The target is a DUF6894 domain-containing protein from an unclassified Methylobacterium: MALYYFDIHDGTSHFDAVGIECSGLDEVKSQAMRVLPEIAREQACNSNDRLAYTILVSDEDHKAVYSATLVLVGQWLIH

The starting binder is a 121-residue nanobody: QVQLVESGGGMVQPGGSLRLSCAASGFYFVLSHMSWVRRAPGKGPEWVSYIGPFGDTTDYADSVKGRFTISRDNAKNTLYLQMNSLKPEDTALYYCARGDRRRDYYTPDIWGQGTQVTVSS

The site combines strand, loop and helix. Target Phe6, Ile8, Val18, Ile20, Val35 and Ile39 offer a hydrophobic surface, accompanied by acidic Asp10, Glu27, Glu38 and Glu42. The nanobody meets it mainly with Tyr28, Val30, Leu31 and His33 in CDR1, and Pro53 and Phe54 in CDR2. Numbering is sequential, not an antibody scheme.

All structures and binding outcomes here are computational estimates, and none has been measured. Each step modifies the best design so far, called the parent sequence, and is compared with it.

## Step 1: Y28N/R102W

With Y28N in CDR1 and R102W in CDR3, predicted binding is far weaker. Binder Tyr28 normally lies against target Ile8, His14 and Ile39 and hydrogen-bonds to Asp10, while binder Arg102 only grazes target Val18. Asparagine probably cannot replace the ring's broad surface, but the variant has no reliable pose, and the tryptophan may also contribute. The parent sequence stays.

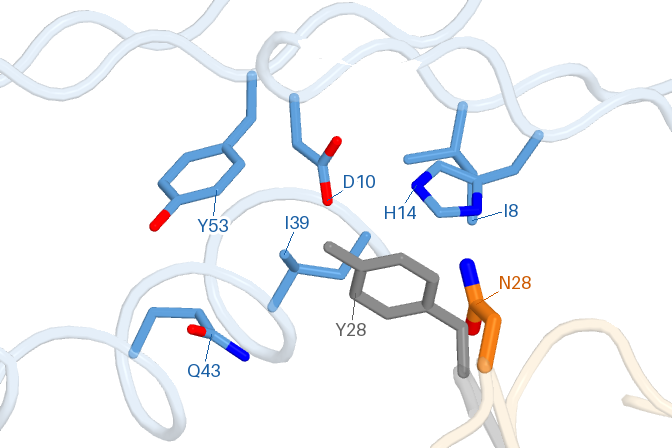
Y28N on the parent's pose, with the old side chain gray, the new one orange, and target residues including Ile8, Asp10 and Ile39 blue. The close-ups each come from a single predicted structure, whose polar contacts are dashed; the text counts only contacts that most of the models share.

## Step 2: R101P/D104T

Computed binding goes down with the CDR3 pair R101P/D104T, which is dropped. Binder position 101 loses its faint contact with target Val18, and position 104 has no stable contact either way. Binder Tyr106 now reaches Val18 without making up the loss. Proline restricts the backbone and lacks an amide hydrogen, so it may distort the loop.

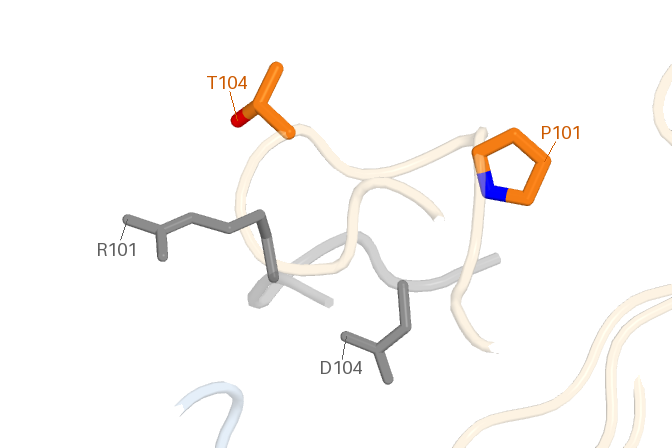
R101P/D104T, with no target residue near enough to draw.

## Step 3: D56N/R102N

D56N/R102N makes predicted binding stronger, and both changes enter the parent sequence. In CDR2, Asp56 sits close to target Glu27, pairing two negative charges. Asparagine is similar in size but neutral, and it forms a hydrogen bond to that glutamate.

In CDR3, Asn102 brushes target Ala17 and Val18, while binder Arg101 gains a hydrogen bond to the target's Phe6 backbone and contact with Asp16. Binder Tyr28 and His33 lose packing against target His14 and Val18, respectively. Relief of repulsion is a plausible explanation, although the effects of the two changes cannot be separated.

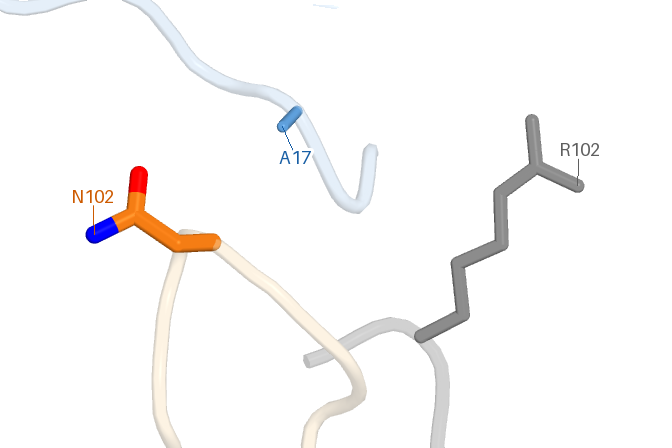
R102N beside target Ala17.

## Step 4: Y28I/H33A/F54I/D104E

After Y28I/H33A/F54I/D104E, computed binding goes down sharply, and the parent sequence is retained. Three interface rings disappear together: Tyr28, His33, which hydrogen-bonds to the backbone of target Gly19, and Phe54, which rests on target Phe6, Ile20 and Gln31. Isoleucine is hydrophobic but not flat, and alanine has no side-chain hydrogen bond to offer. These losses seem more serious than lengthening the binder's peripheral Asp104, though there is no dependable pose to check.

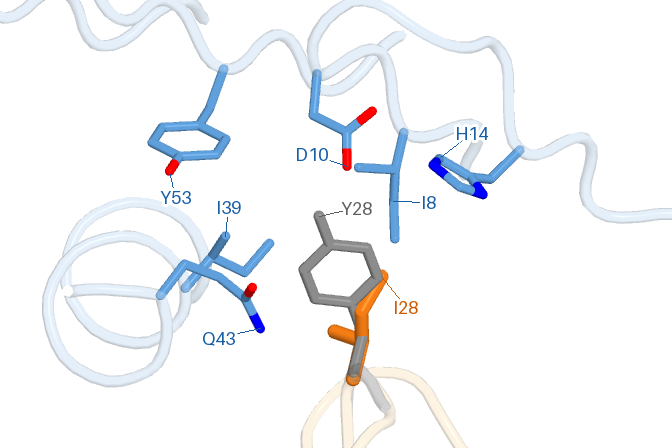
Y28I on the parent's pose, near target Ile8, Asp10, His14 and Ile39.

## Step 5: V30A/D100T/R101M/Y106E

Predicted binding is weaker for V30A/D100T/R101M/Y106E, so the set is discarded. Binder Arg101 hydrogen-bonds with target Phe6, His14, Ala17 and Val18, whereas Met101 holds no lasting contact. Shortening binder Val30 also thins its packing against target Val35 and Glu38. Either loss could outweigh the added packing of binder Thr100 and His33 on target Val18, and of binder Tyr28 on target His14. Position 106 stays out of contact.

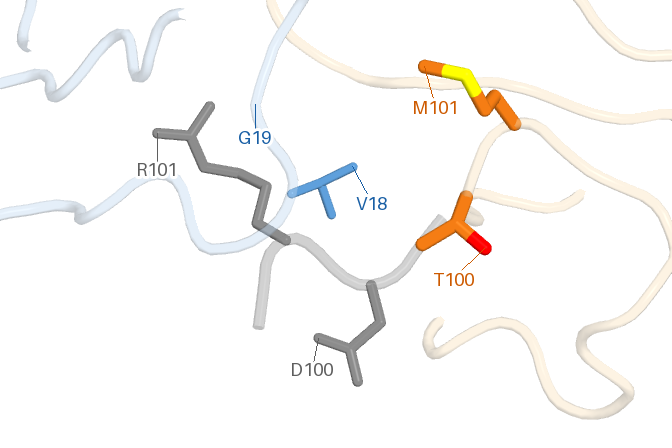
R101M and D100T beside target Val18 and Gly19.

## Step 6: Y28F/L31W/P53Q/F54H

Y28F/L31W/P53Q/F54H gives much weaker predicted binding and is not kept. Binder Leu31 fits against target Phe6, Ile8 and Val35, where tryptophan may be too bulky. Phe28 lacks the hydroxyl for bonding to target Asp10, and the two CDR2 changes put polar groups where Pro53 and Phe54 cover target Ile20. With the variant's placement uncertain, each is only a candidate cause.

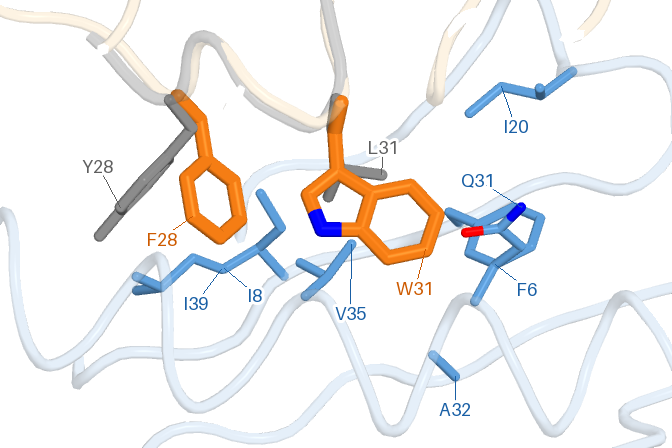
Y28F and L31W on the parent's pose, with target Phe6, Ile8, Val35 and Ile39.

## Step 7: P53W/F54Y/N56K/N102V

For P53W/F54Y/N56K/N102V, computed binding falls steeply, leaving the parent sequence in place. No convincing complex emerges. Tryptophan may crowd target Ile20 where the compact Pro53 fits, and Tyr54 brings a hydroxyl to a largely nonpolar contact. Lys56 could in principle pair with target Glu27, but it does not rescue this combination. Val102 replaces a binder residue that only skims the surface.

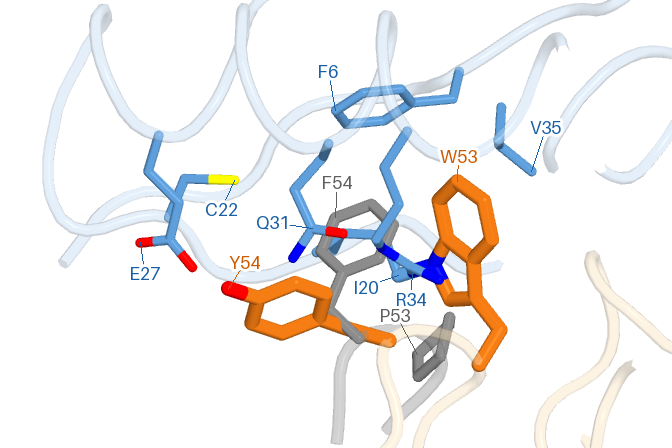
F54Y and P53W near target Phe6, Ile20, Glu27 and Gln31.

## Step 8: F54M/D104E

The pair F54M/D104E leaves predicted binding far weaker and is rejected. Binder Phe54 contacts target Phe6, Ile20 and Gln31, while binder Asp104 scarcely reaches target Val18. Suspicion therefore falls on methionine, whose flexible chain may be a poor substitute for a rigid ring. This remains an inference, since two residues change and the new pose is unreliable.

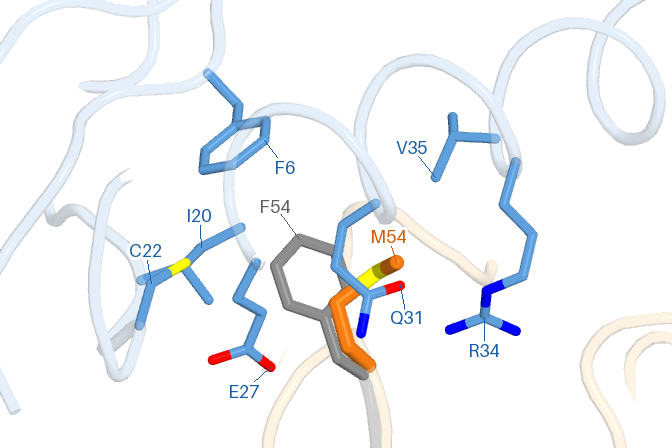
F54M on the parent's pose, facing target Phe6, Ile20 and Gln31.

## Step 9: D100T

Computed binding goes up with D100T alone, and it joins the parent sequence. This CDR3 position touches target Val18 only lightly before and after, but contacts shift elsewhere. Binder Tyr28 regains target His14, and binder His33 regains target Val18. Binder Arg101 picks up target Leu3 while giving up Asp16 and its hydrogen bonds to Phe6 and Ala17.

Removing a negative charge may suit this acidic target or let the loop settle differently. The result also suggests that the loss in step 5 arises from the changes accompanying D100T.

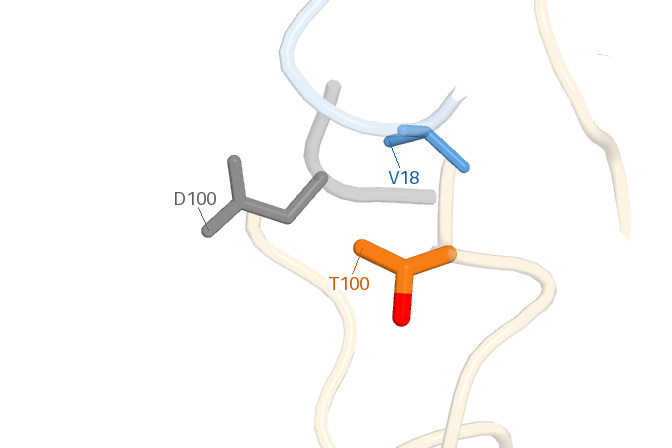
D100T next to target Val18.

## Step 10: L31S/P53R/F54M/N56Y

L31S/P53R/F54M/N56Y sends computed binding far down, and none of it is carried forward. Small, polar serine replaces the leucine covering target Phe6, Ile8 and Val35. CDR2 acquires a charge beside target Ile20 and loses both the Phe54 ring and the amide that bonds to target Glu27. Damage to the hydrophobic contact is likely, but no trustworthy pose shows it.

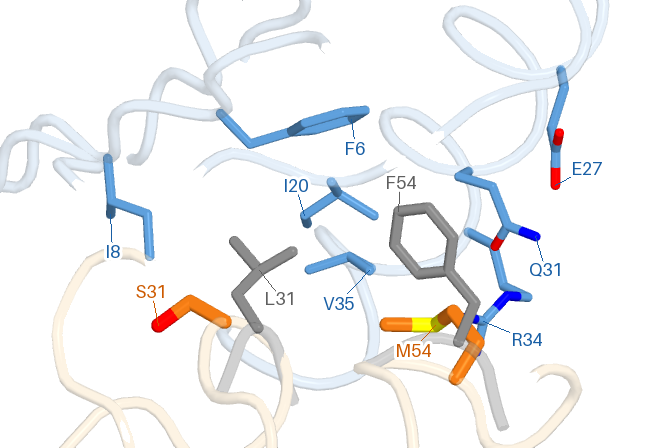
F54M and L31S on the parent's pose, with target Phe6, Ile8, Ile20 and Val35.

## Step 11: Y28A

Y28A by itself makes predicted binding much weaker, so tyrosine stays. Alanine removes both the ring that lies against target Ile8, His14 and Ile39 and the hydroxyl available to Asp10, and the binder can no longer be placed with confidence. This single change shows that the modelled interface depends on Tyr28, without separating packing from hydrogen bonding.

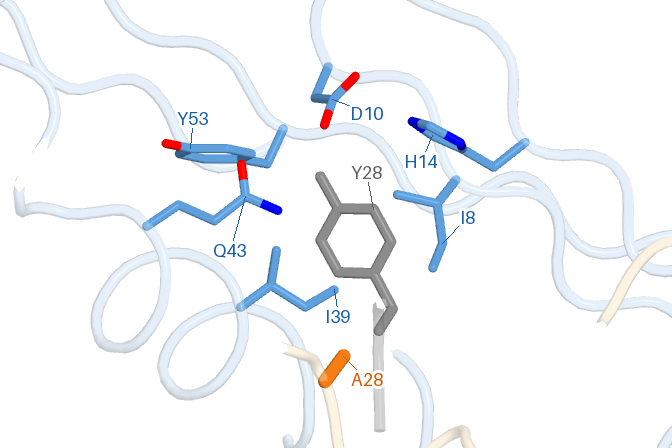
Y28A among target Ile8, Asp10, His14 and Ile39.

## Step 12: T100S

With T100S, predicted binding is about the same, and the parent sequence keeps threonine. Serine lacks a methyl group and loses the marginal contact with target Val18, at no evident cost. The benefit of D100T thus probably comes from exchanging aspartate for a small neutral residue, with little owed to methyl packing.

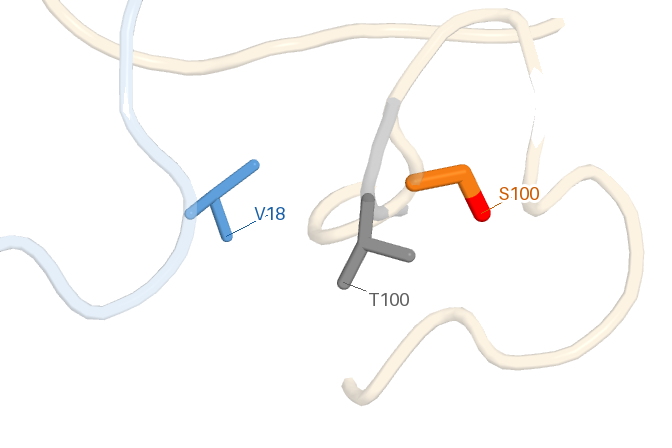
T100S next to target Val18.

## Step 13: G52N/Y105I/Y106D/P108L

Predicted binding is stronger with G52N/Y105I/Y106D/P108L, and all four changes pass into the parent sequence. In CDR2, Asn52 makes a glancing contact with target Ile20 that glycine lacks. The three CDR3 positions have no persistent target contact before or after. The contacts do not explain this gain, though an effect on loop shape is possible.

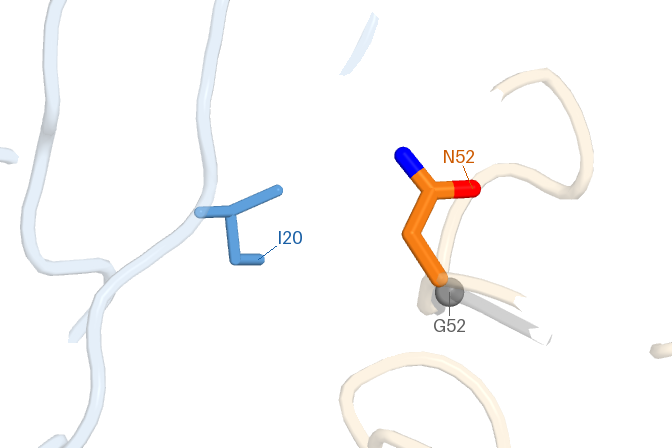
G52N beside target Ile20.

## Step 14: D106G

D106G leaves computed binding essentially level and is not adopted. Neither residue at this CDR3 position engages the target. The aspartate side chain therefore seems unnecessary for the gain in step 13.

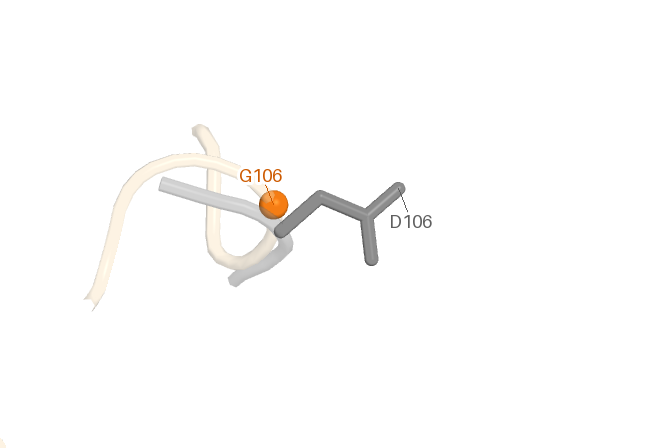
D106G, with no target residue close enough to show.

## Step 15: L31I/H33Y/P53T/R101N

Computed binding drops a long way with L31I/H33Y/P53T/R101N, and the parent sequence stands. All four binder positions contact the target. Isoleucine branches differently from Leu31, tyrosine may not fit where His33 meets target Val18, Gly19 and Ile20, and threonine lacks the ring of Pro53. Asparagine may be too short to reach target Leu3 as Arg101 does. Without a credible pose, these explanations remain open.

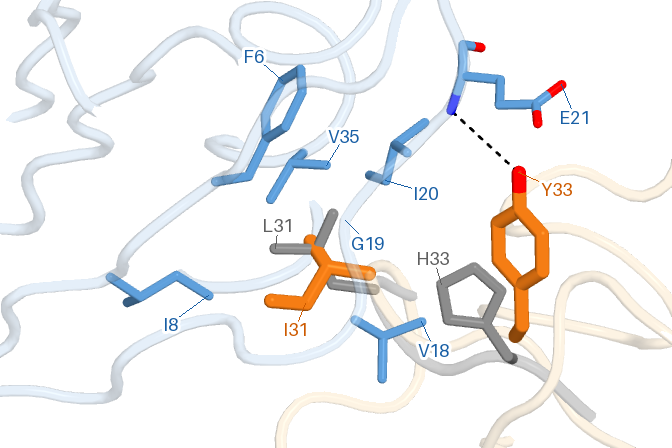
L31I and H33Y near target Phe6, Ile8, Val18, Gly19 and Ile20.

## Step 16: Y28F/F54G

Y28F/F54G yields far weaker predicted binding and is set aside. Phe28 keeps a ring but has no hydroxyl for target Asp10, while Gly54 removes the whole side chain facing target Phe6, Ile20 and Gln31. The pose is uncertain, and the glycine could account for the loss alone, so the value of the hydroxyl is unresolved.

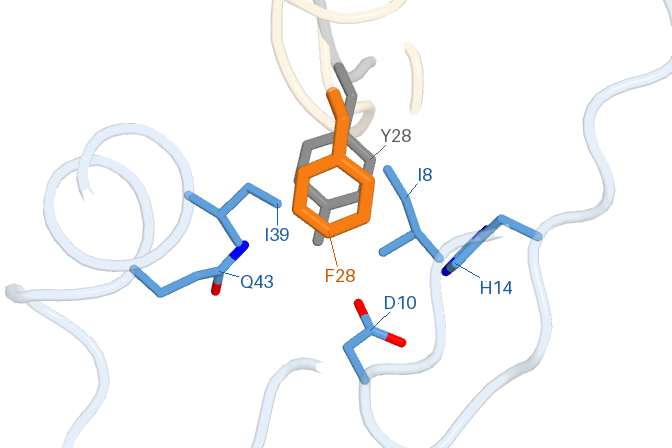
Y28F near target Ile8, Asp10, His14 and Ile39.

## Step 17: F54R/R101K

With F54R/R101K, computed binding goes down heavily, and the parent sequence is unchanged. Arginine puts a charge where binder Phe54 meets target Phe6 and Ile20, and burying it there is probably costly. Lysine preserves the charge of binder Arg101 but may not reproduce its hold on target Leu3 and Val18. No reliable pose distinguishes the two effects.

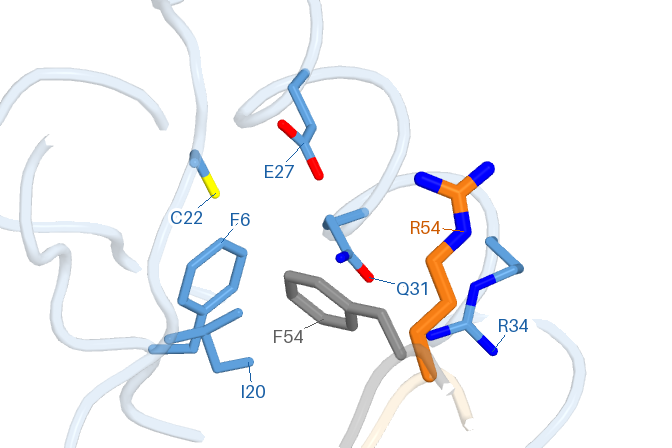
F54R facing target Phe6, Ile20, Glu27 and Gln31.

## What this target wants

The best design carries G52N/D56N/D100T/R102N/Y105I/Y106D/P108L: QVQLVESGGGMVQPGGSLRLSCAASGFYFVLSHMSWVRRAPGKGPEWVSYINPFGNTTDYADSVKGRFTISRDNAKNTLYLQMNSLKPEDTALYYCARGTRNRDIDTLDIWGQGTQVTVSS

Its predicted binding is far stronger than that of the starting nanobody, with moderate confidence in the modelled interface.

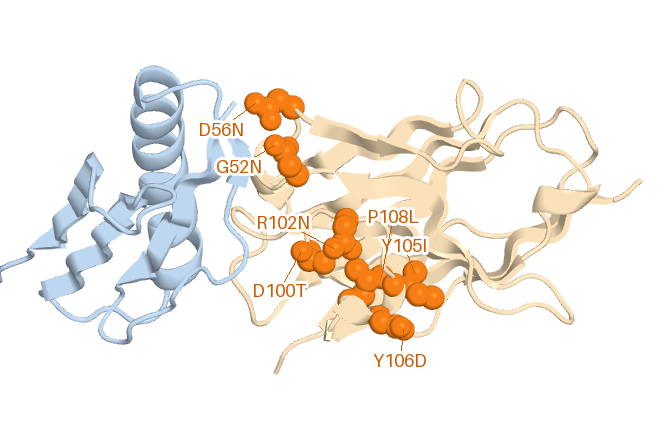
The final complex, with the target pale blue, the binder pale orange and side chains that differ from the start as orange spheres.

The predictions favor keeping the binder's hydrophobic contacts intact. Tyr28 has the clearest support, covering target Ile8, His14 and Ile39 and bonding to Asp10. Binder Val30 and Leu31 supply aliphatic packing around target Val35, while compact Pro53 and aromatic Phe54 cover target Ile20. Every variant lacking Phe54 is predicted to bind far more weakly, although each carries other changes too.

Around that core, the predictions favor hydrogen-bonding partners: binder His33 and Arg101 for the backbone of target Gly19 and Val18, and binder Asn56 for target Glu27. In the framework, the Ala75 backbone and Asn77 bond to target Arg41 and Glu42, respectively. Binder position 100 does better with a small neutral side chain, and position 106 accepts aspartate or glycine. By these predictions, the things to avoid are aspartate at binder position 100 and probably 56, removal of Arg101, and changes that shrink, crowd or add charge to the hydrophobic core.